User: The target is a carboxypeptidase regulatory-like domain-containing protein from a Planctomycetaceae bacterium.

Target sequence: MRRILNVTMLASGLLFLSLGCEPPSNAPELGEVTGVVTLDGEPLTDATVQFDPDSAIRSQGQTDKSGRYELLYQGKVKGAVLGRHIVMISKISEDSRYGHHEFLPERYWREPTLRREVKAGKNVINLELTSDPSPDSE

Starting nanobody: QVQLVESGGGLVRPGGSLRLSCAASGSISSFPVLGWYRQAPGKQRELVARIIGETSTNYADSVKGRFTISRDNAKNAVYLQMNSLKPEDTAVYYCNAYNPFNSSDDYWGQGTQVTVSS

Predicted structure:
Amino acid sequence: MRRILNVTMLASGLLFLSLGCEPPSNAPELGEVTGVVTLDGEPLTDATVQFDPDSAIRSQGQTDKSGRYELLYQGKVKGAVLGRHIVMISKISEDSRYGHHEFLPERYWREPTLRREVKAGKNVINLELTSDPSPDSE
Amino acid sequence: QVQLVESGGGLVRPGGSLRLSCAASGSISSFPVLGWYRQAPGKQRELVARIIGETSTNYADSVKGRFTISRDNAKNAVYLQMNSLKPEDTAVYYCNAYNPFNSSDDYWGQGTQVTVSS
């Protein structure tokens, strides 16, 4: 019984509620994902990048001042599950004391059209966003 | 803080139907991304259905055409209608509410058991 010590707390499912922590022995295979996000050719800072896979739990990261991001699975482990992902990018407006003022076009977060595949090993996935709807440049 | 509580699970024969409900303690209109996941014993938790915004839905291939996700913002609830159930659908089903604009707004319910057995 691998829960030799746990036990307790581990009447199973309850632990998942409190902190969402589970030993990584059940973790899926992940590919590391990094990249740069641009909007109209300029680095997009302070944005959330979400990779939401077809079959598993999402990974996400934040872009830094140069527009670079790195995905974390469940906030802890570098990477994302292998396979196809719906990619969402979201950013609150810089004057957003008004709350949920979305900075990006809805096609990047509300009706996401971006799809990317994560493969084993390291993946560099750049996301070149546009503020205007352009045909097929994404 | 939002708490999610699933209900409507149970034992059903193959070919039967169940409707899962997920009640939220706060406004789900603050969560653009809502979903249902499931986990069978010894397996990884997997996506079943996702709704983004009001109408953009996505389903796992294994449930497409049989399951329908919906949201009711006025009742602060998320639903999963499950038809034509198969033994392979046996799992604990979890509700998820996620706000991509605030990374700490990723909430899970406790789960409800669905068992499909003859």

Expert: Every structure and binding effect described here is a computational prediction, not a measurement.

User: Numbering sequentially along each chain, what does N102A in the binder's CDR3 do?

Expert: The variant ranks far worse than the starting design. Binder Asn102 has no consistent contact with the target, yet with alanine there the nanobody cannot be placed reliably. The contacts do not explain this result, and the starting design remains the current lead.

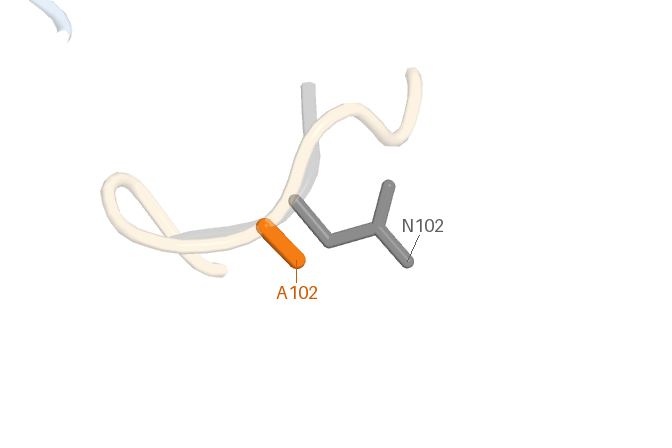
N102A is overlaid on the earlier pose, with the old side chain gray and the new one orange; target residues, blue in close-ups, are too distant to appear here. Dashes in these pictures mark polar contacts in a single prediction; a bond that most other predictions lack is treated as absent in the text.

User: What about Y98M, also in CDR3?

Expert: It is predicted to bind much more weakly. Binder Tyr98 lies against target Gln50, Arg58 and Gln60, hydrogen-bonding to both glutamines. Methionine gives no convincing binding mode, probably because it offers this polar patch neither a flat ring nor a hydroxyl.

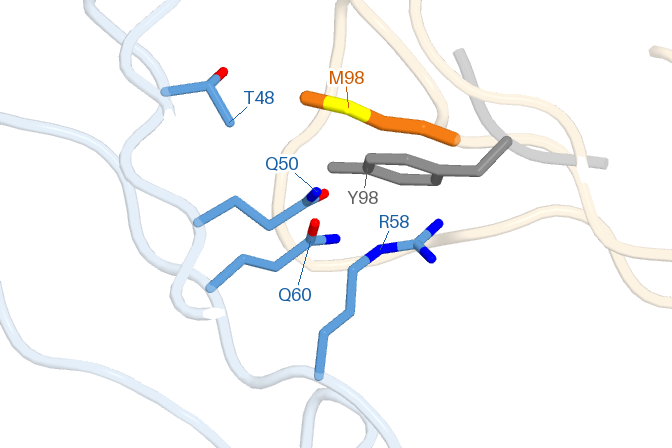
Y98M is shown with target Thr48, Gln50, Arg58 and Gln60.

User: How does R50G in CDR2 fare?

Expert: The predicted effect is negative. Binder Arg50 rests against target Asp52 and forms a salt bridge with it, whereas the glycine variant has no dependable placement. Removing the positive partner of that carboxylate is a likely cause, and glycine may also loosen the backbone.

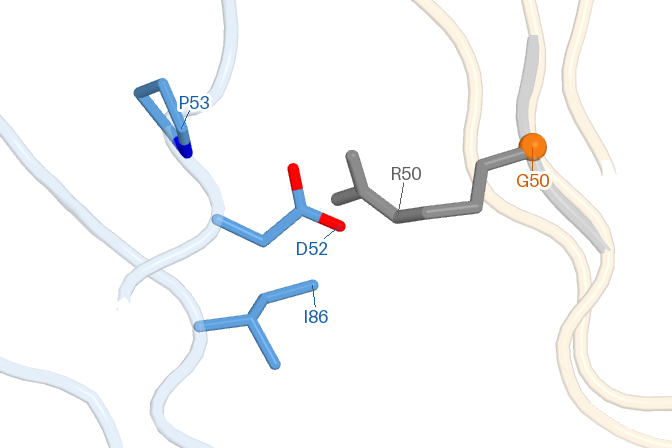
R50G is overlaid on the earlier pose beside target Asp52, Pro53 and Ile86.

User: What happens with F31E in CDR1?

Expert: This variant ranks better and becomes the current lead. Binder Phe31 has no lasting target contact, but Glu31 sits against target Trp109 and Arg110, forming a salt bridge with the arginine. Binder Glu54 also gains a salt bridge to Arg110, and binder Gln44 a hydrogen bond to the backbone of target Ala27. An acidic side chain seems well suited to this arginine-bearing loop.

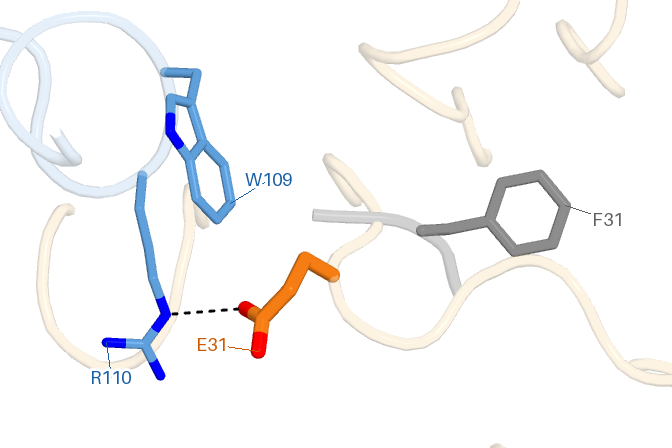
F31E appears with target Trp109 and Arg110, the old binder overlaid on the new pose.

User: With Glu31 carried forward, what does N96V in CDR3 do?

Expert: It is predicted to be highly damaging. Binder Asn96 hydrogen-bonds to target Arg58, and with valine no reliable complex emerges. Valine's side chain cannot make that bond, and its branched, nonpolar shape may also fit poorly at the base of CDR3.

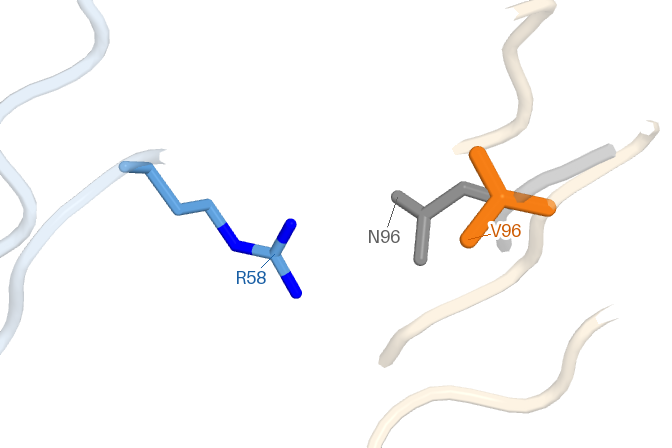
N96V is shown with target Arg58.

User: And I52E in CDR2?

Expert: Much weaker binding is predicted. Binder Ile52 nestles among target Ile86, Met88, Arg110 and Pro112, while the glutamate variant finds no clear placement. Despite the arginine, this patch is mostly hydrophobic, so burying a carboxylate there is probably costly.

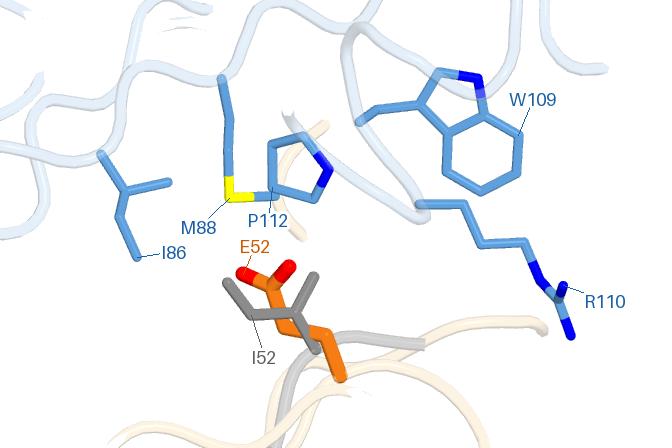
I52E is overlaid on the earlier pose near target Ile86, Met88, Trp109, Arg110 and Pro112.

User: What does N102A do on the current lead, which has Glu31?

Expert: Here it is predicted to be beneficial, and the current lead now carries F31E and N102A. Binder Asn102 has no persistent contact, and Ala102 only grazes target Thr48, Gln50 and Gln60, but its neighbours rearrange. Binder Tyr98 gains packing against target Asp52, while the backbones of binder Phe101 and Ser104 gain hydrogen bonds to target Thr48 and Arg58, respectively.

In exchange, binder Glu31 stops packing against target Trp109, and the hydrogen bonds from binder Asn96 to target Arg58 and binder Tyr98 to target Gln50 disappear. The smaller residue may let CDR3 settle differently. Since the same edit ranks far worse on the starting design, its effect appears to depend on the surrounding sequence.

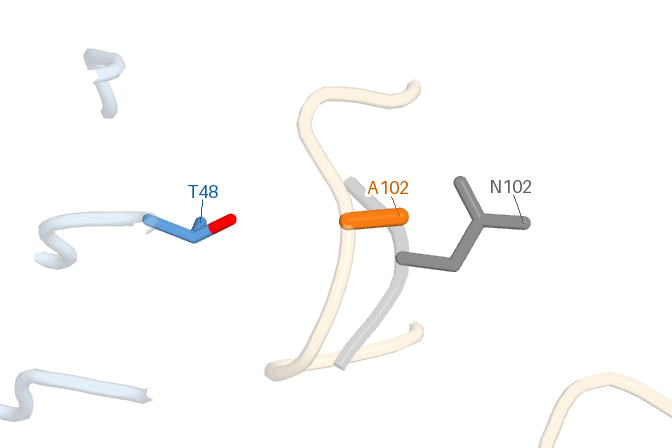
N102A is shown with target Thr48.

User: How does Y98E compare with that lead?

Expert: It ranks far worse. Binder Tyr98 now contacts target Gln50, Asp52, Arg58 and Met88, with a hydrogen bond to Asp52. Glutamate leaves the bound arrangement uncertain, and its charge may repel that aspartate. Together with the methionine variant, this suggests that the site favors tyrosine's combination of ring and hydroxyl.

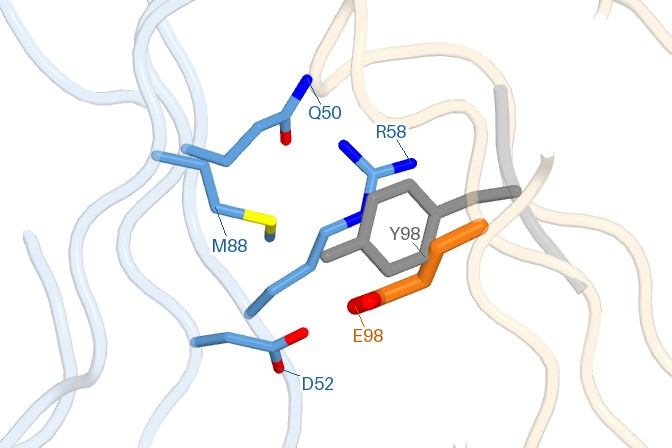
Y98E is overlaid on the earlier pose with target Gln50, Asp52, Arg58 and Met88.

User: What is the effect of F101M in CDR3?

Expert: It is predicted to be neutral, so the current lead keeps Phe101. Both side chains lie against target Ser90, Ile92 and Trp109, suggesting that this packing does not require a ring. The backbone hydrogen bond to target Thr48 goes, while one appears between the backbone of binder Ala102 and target Gln50. Binder Glu31 and Ile52 also lose their packing against target Arg110.

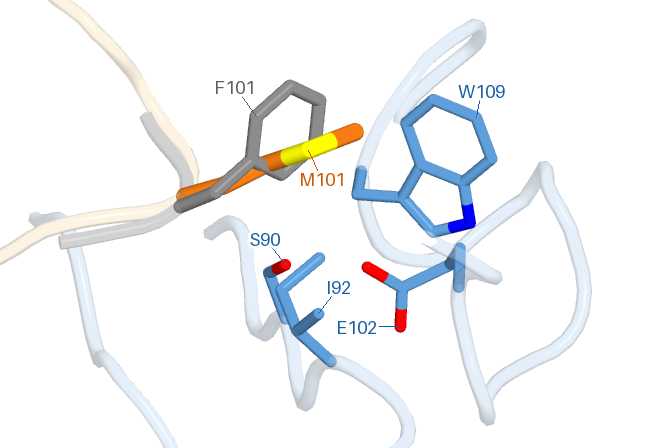
F101M is shown with target Ser90, Ile92, Glu102 and Trp109.

User: What about N99Q in the same loop?

Expert: The variant is predicted to bind more weakly. Binder Asn99 just brushes target Gln50; Gln99 makes no stable contact, and the nanobody shifts. Binder Glu54 and Thr55 gain backbone hydrogen bonds to target Glu111, and binder Ser56 bonds to the backbone of target Pro112. However, packing is lost between binder Val33 and target Met88 and between binder Arg50 and target Asp52, as is the backbone hydrogen bond joining binder Leu47 to target Ser55. The new contacts apparently do not compensate.

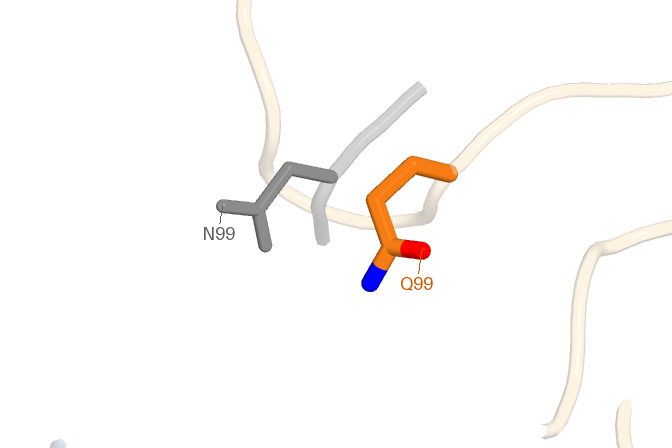
N99Q is shown, with no target residue near enough to draw.

User: And N99W?

Expert: The predicted effect is strongly negative. Tryptophan also gives up the light touch on target Gln50 without finding a regular partner. The binder shifts, gaining the same CDR2 hydrogen bonds and again losing those Val33 and Leu47 contacts, this time along with the packing of binder Ile52 against target Arg110. Both replacements are larger than asparagine, so this position may help shape CDR3 in a way that leaves little room for bulk.

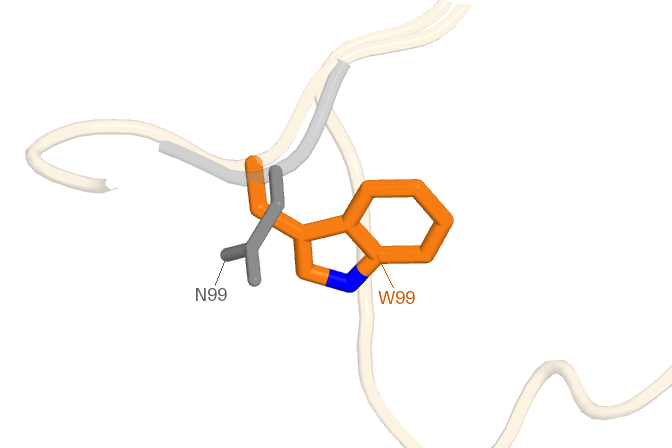
N99W is shown with the old binder overlaid on the new pose and no target residue within drawing range.

User: How does S103D in CDR3 fare?

Expert: It is predicted to be tolerated, ranking about level with the current lead, and is not kept. Binder Ser103 skims target Thr48, Gln60 and Gln62, whereas Asp103 hydrogen-bonds to Gln60. Meanwhile, the backbone of binder Phe101 loses its bond to target Thr48, so the gain and loss may cancel.

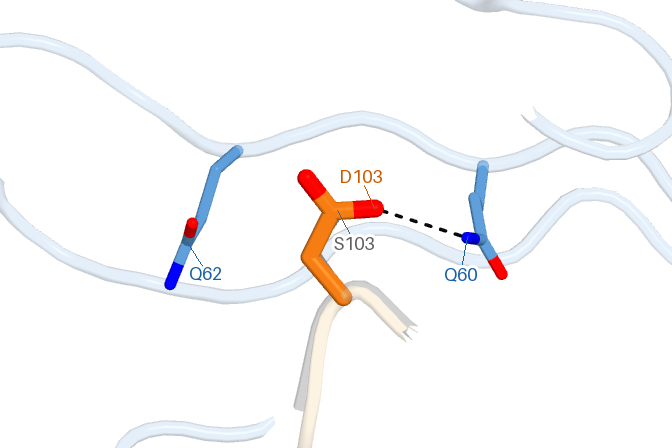
S103D is shown with target Gln60 and Gln62.

User: What does I52E do now that the binder has Ala102?

Expert: It again ranks far worse. Binder Ile52 still covers target Ile86, Met88, Arg110 and Pro112, and glutamate again yields no trustworthy complex. The apparent mismatch between a charge and this greasy patch holds in both backgrounds.

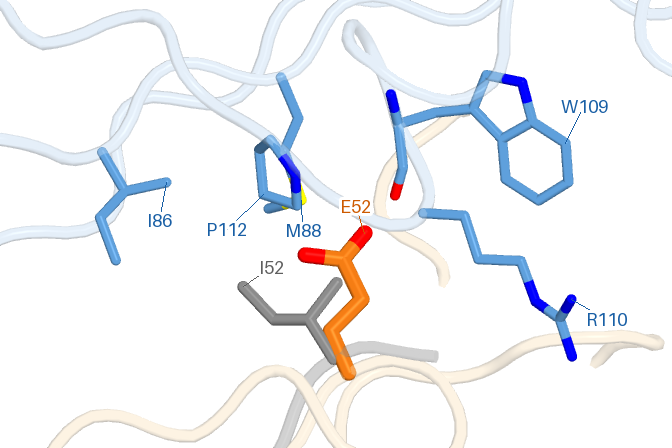
I52E is overlaid on the earlier pose beside target Ile86, Met88, Trp109, Arg110 and Pro112.

User: What comes of D105K in CDR3?

Expert: The variant is predicted to bind far more weakly. Binder Asp105 makes only glancing contact with target Arg58, Gln60, Gln74 and Gly75, yet with lysine the nanobody has no well-defined position. Reversing the charge may set up repulsion with Arg58.

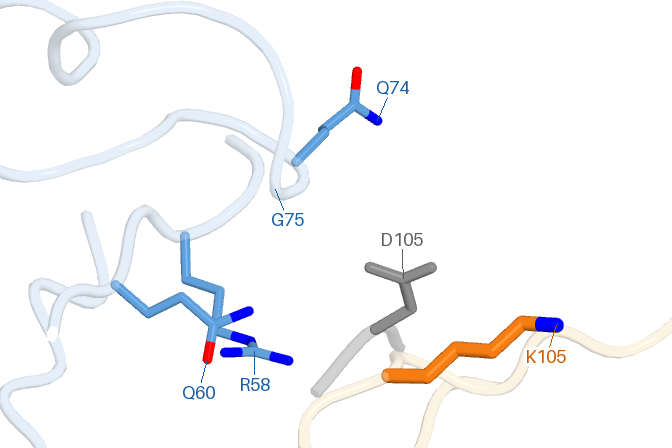
D105K is overlaid on the earlier pose near target Arg58, Gln60, Gln74 and Gly75.

User: What about I52L in CDR2?

Expert: This edit is predicted to be severely deleterious. The fit of binder Ile52 against target Ile86, Met88, Arg110 and Pro112 gives way to an unresolved binding mode. Leucine matches isoleucine in size and is also hydrophobic, but branches one carbon farther from the backbone. The position therefore seems to depend on shape as well as nonpolar character.

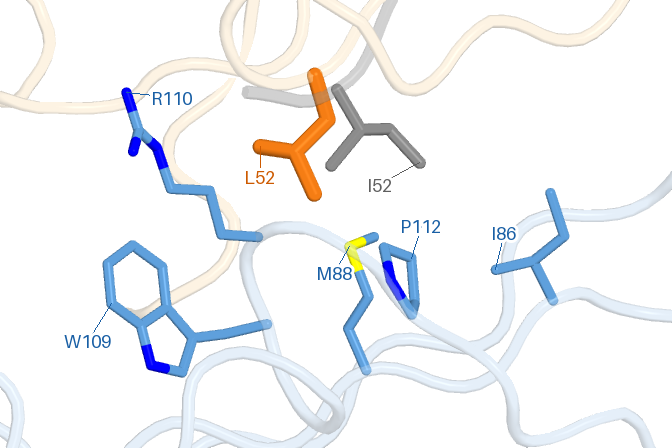
I52L is overlaid on the earlier pose with target Ile86, Met88, Trp109, Arg110 and Pro112.

User: How does F101H in CDR3 compare?

Expert: It is predicted to bind more tightly and becomes the current lead. Like phenylalanine, binder His101 rests on target Ser90, Ile92 and Trp109, but it adds hydrogen bonds to target Ser90 and Glu102. Binder Ser103 also gains one to target Gln62, although position 101 loses its backbone bond to target Thr48 and binder Glu31 its packing against target Arg110. Since methionine offers similar packing without improving the ranking, histidine's polar ring probably makes the difference.

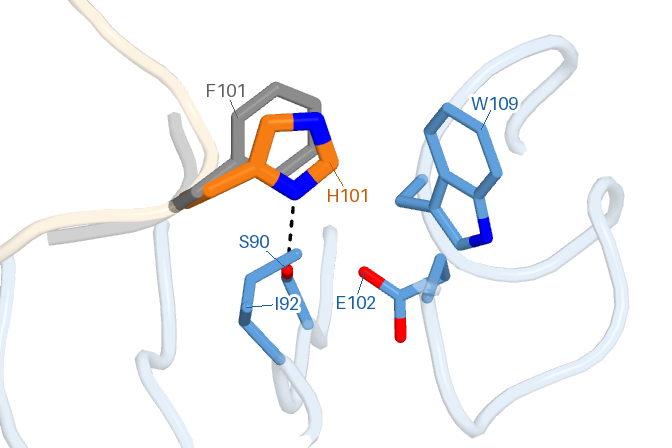
F101H is shown with target Ser90, Ile92, Glu102 and Trp109.

User: With His101 in place, what does N58Q in CDR2 do?

Expert: It ranks about the same and is not carried forward. Binder Asn58 leans on target Ile86; Gln58 keeps that contact and hydrogen-bonds to target Asp54 and the backbone of target Asp52. Binder Arg50, Gly53 and Thr55 gain hydrogen bonds to the target too. The contacts do not explain why these additions bring no predicted benefit.

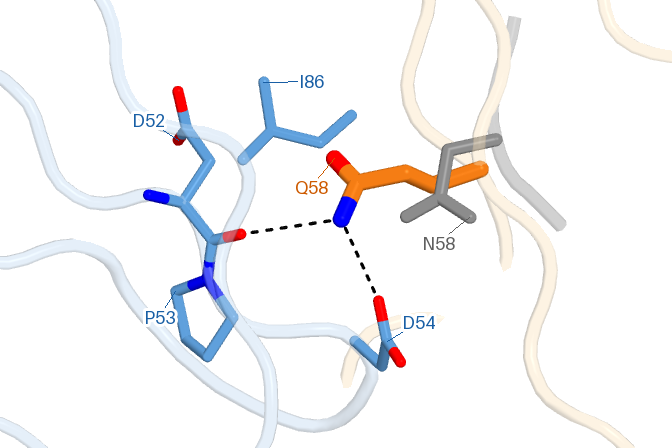
N58Q is shown with target Asp52, Pro53, Asp54 and Ile86.

User: Which design ranks best overall?

Expert: The variant combining F31E, F101H and N102A. It ranks far better than the starting nanobody, and its interface is predicted with confidence.

Final sequence: QVQLVESGGGLVRPGGSLRLSCAASGSISSEPVLGWYRQAPGKQRELVARIIGETSTNYADSVKGRFTISRDNAKNAVYLQMNSLKPEDTAVYYCNAYNPHASSDDYWGQGTQVTVSS

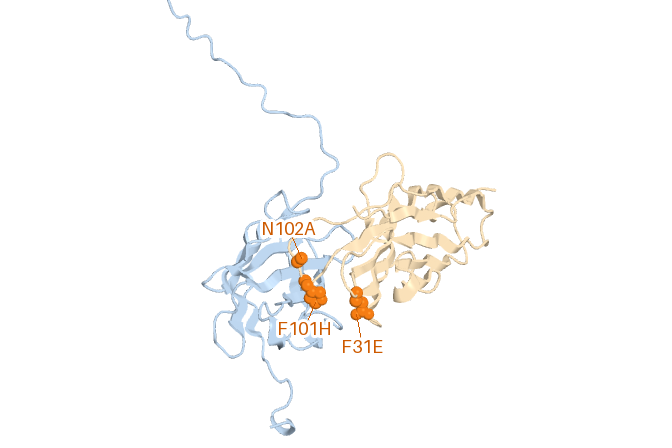
The whole final complex shows the target in pale blue and the binder in pale orange, with the side chains from F31E, F101H and N102A as orange spheres.

User: What does this target want from a binder?

Expert: The predictions favor keeping a core of binder Arg50, Ile52 and Tyr98: a positive charge for target Asp52, isoleucine's particular nonpolar shape for target Ile86, Met88 and Pro112, and a hydroxyl-bearing ring among target Gln50, Asp52 and Arg58. Acidic side chains meet the target's arginines, with binder Glu31 and Glu54 at Arg110 and binder Asp106 at Arg58. At binder position 101, histidine is favored, apparently because it both packs and hydrogen-bonds. Alanine at binder position 102 ranks better only with Glu31 present. The binder's framework residues Tyr37, Gln44, Leu47 and Trp108 also contact the target, though no edit tests them.

The predictions argue against removing the side chain of binder Arg50, replacing binder Ile52 even with leucine, or trading binder Tyr98 for methionine or glutamate. Within CDR3, they also disfavor valine at 96, added bulk at 99 and a positive charge at 105, so even residues that scarcely reach the target call for care.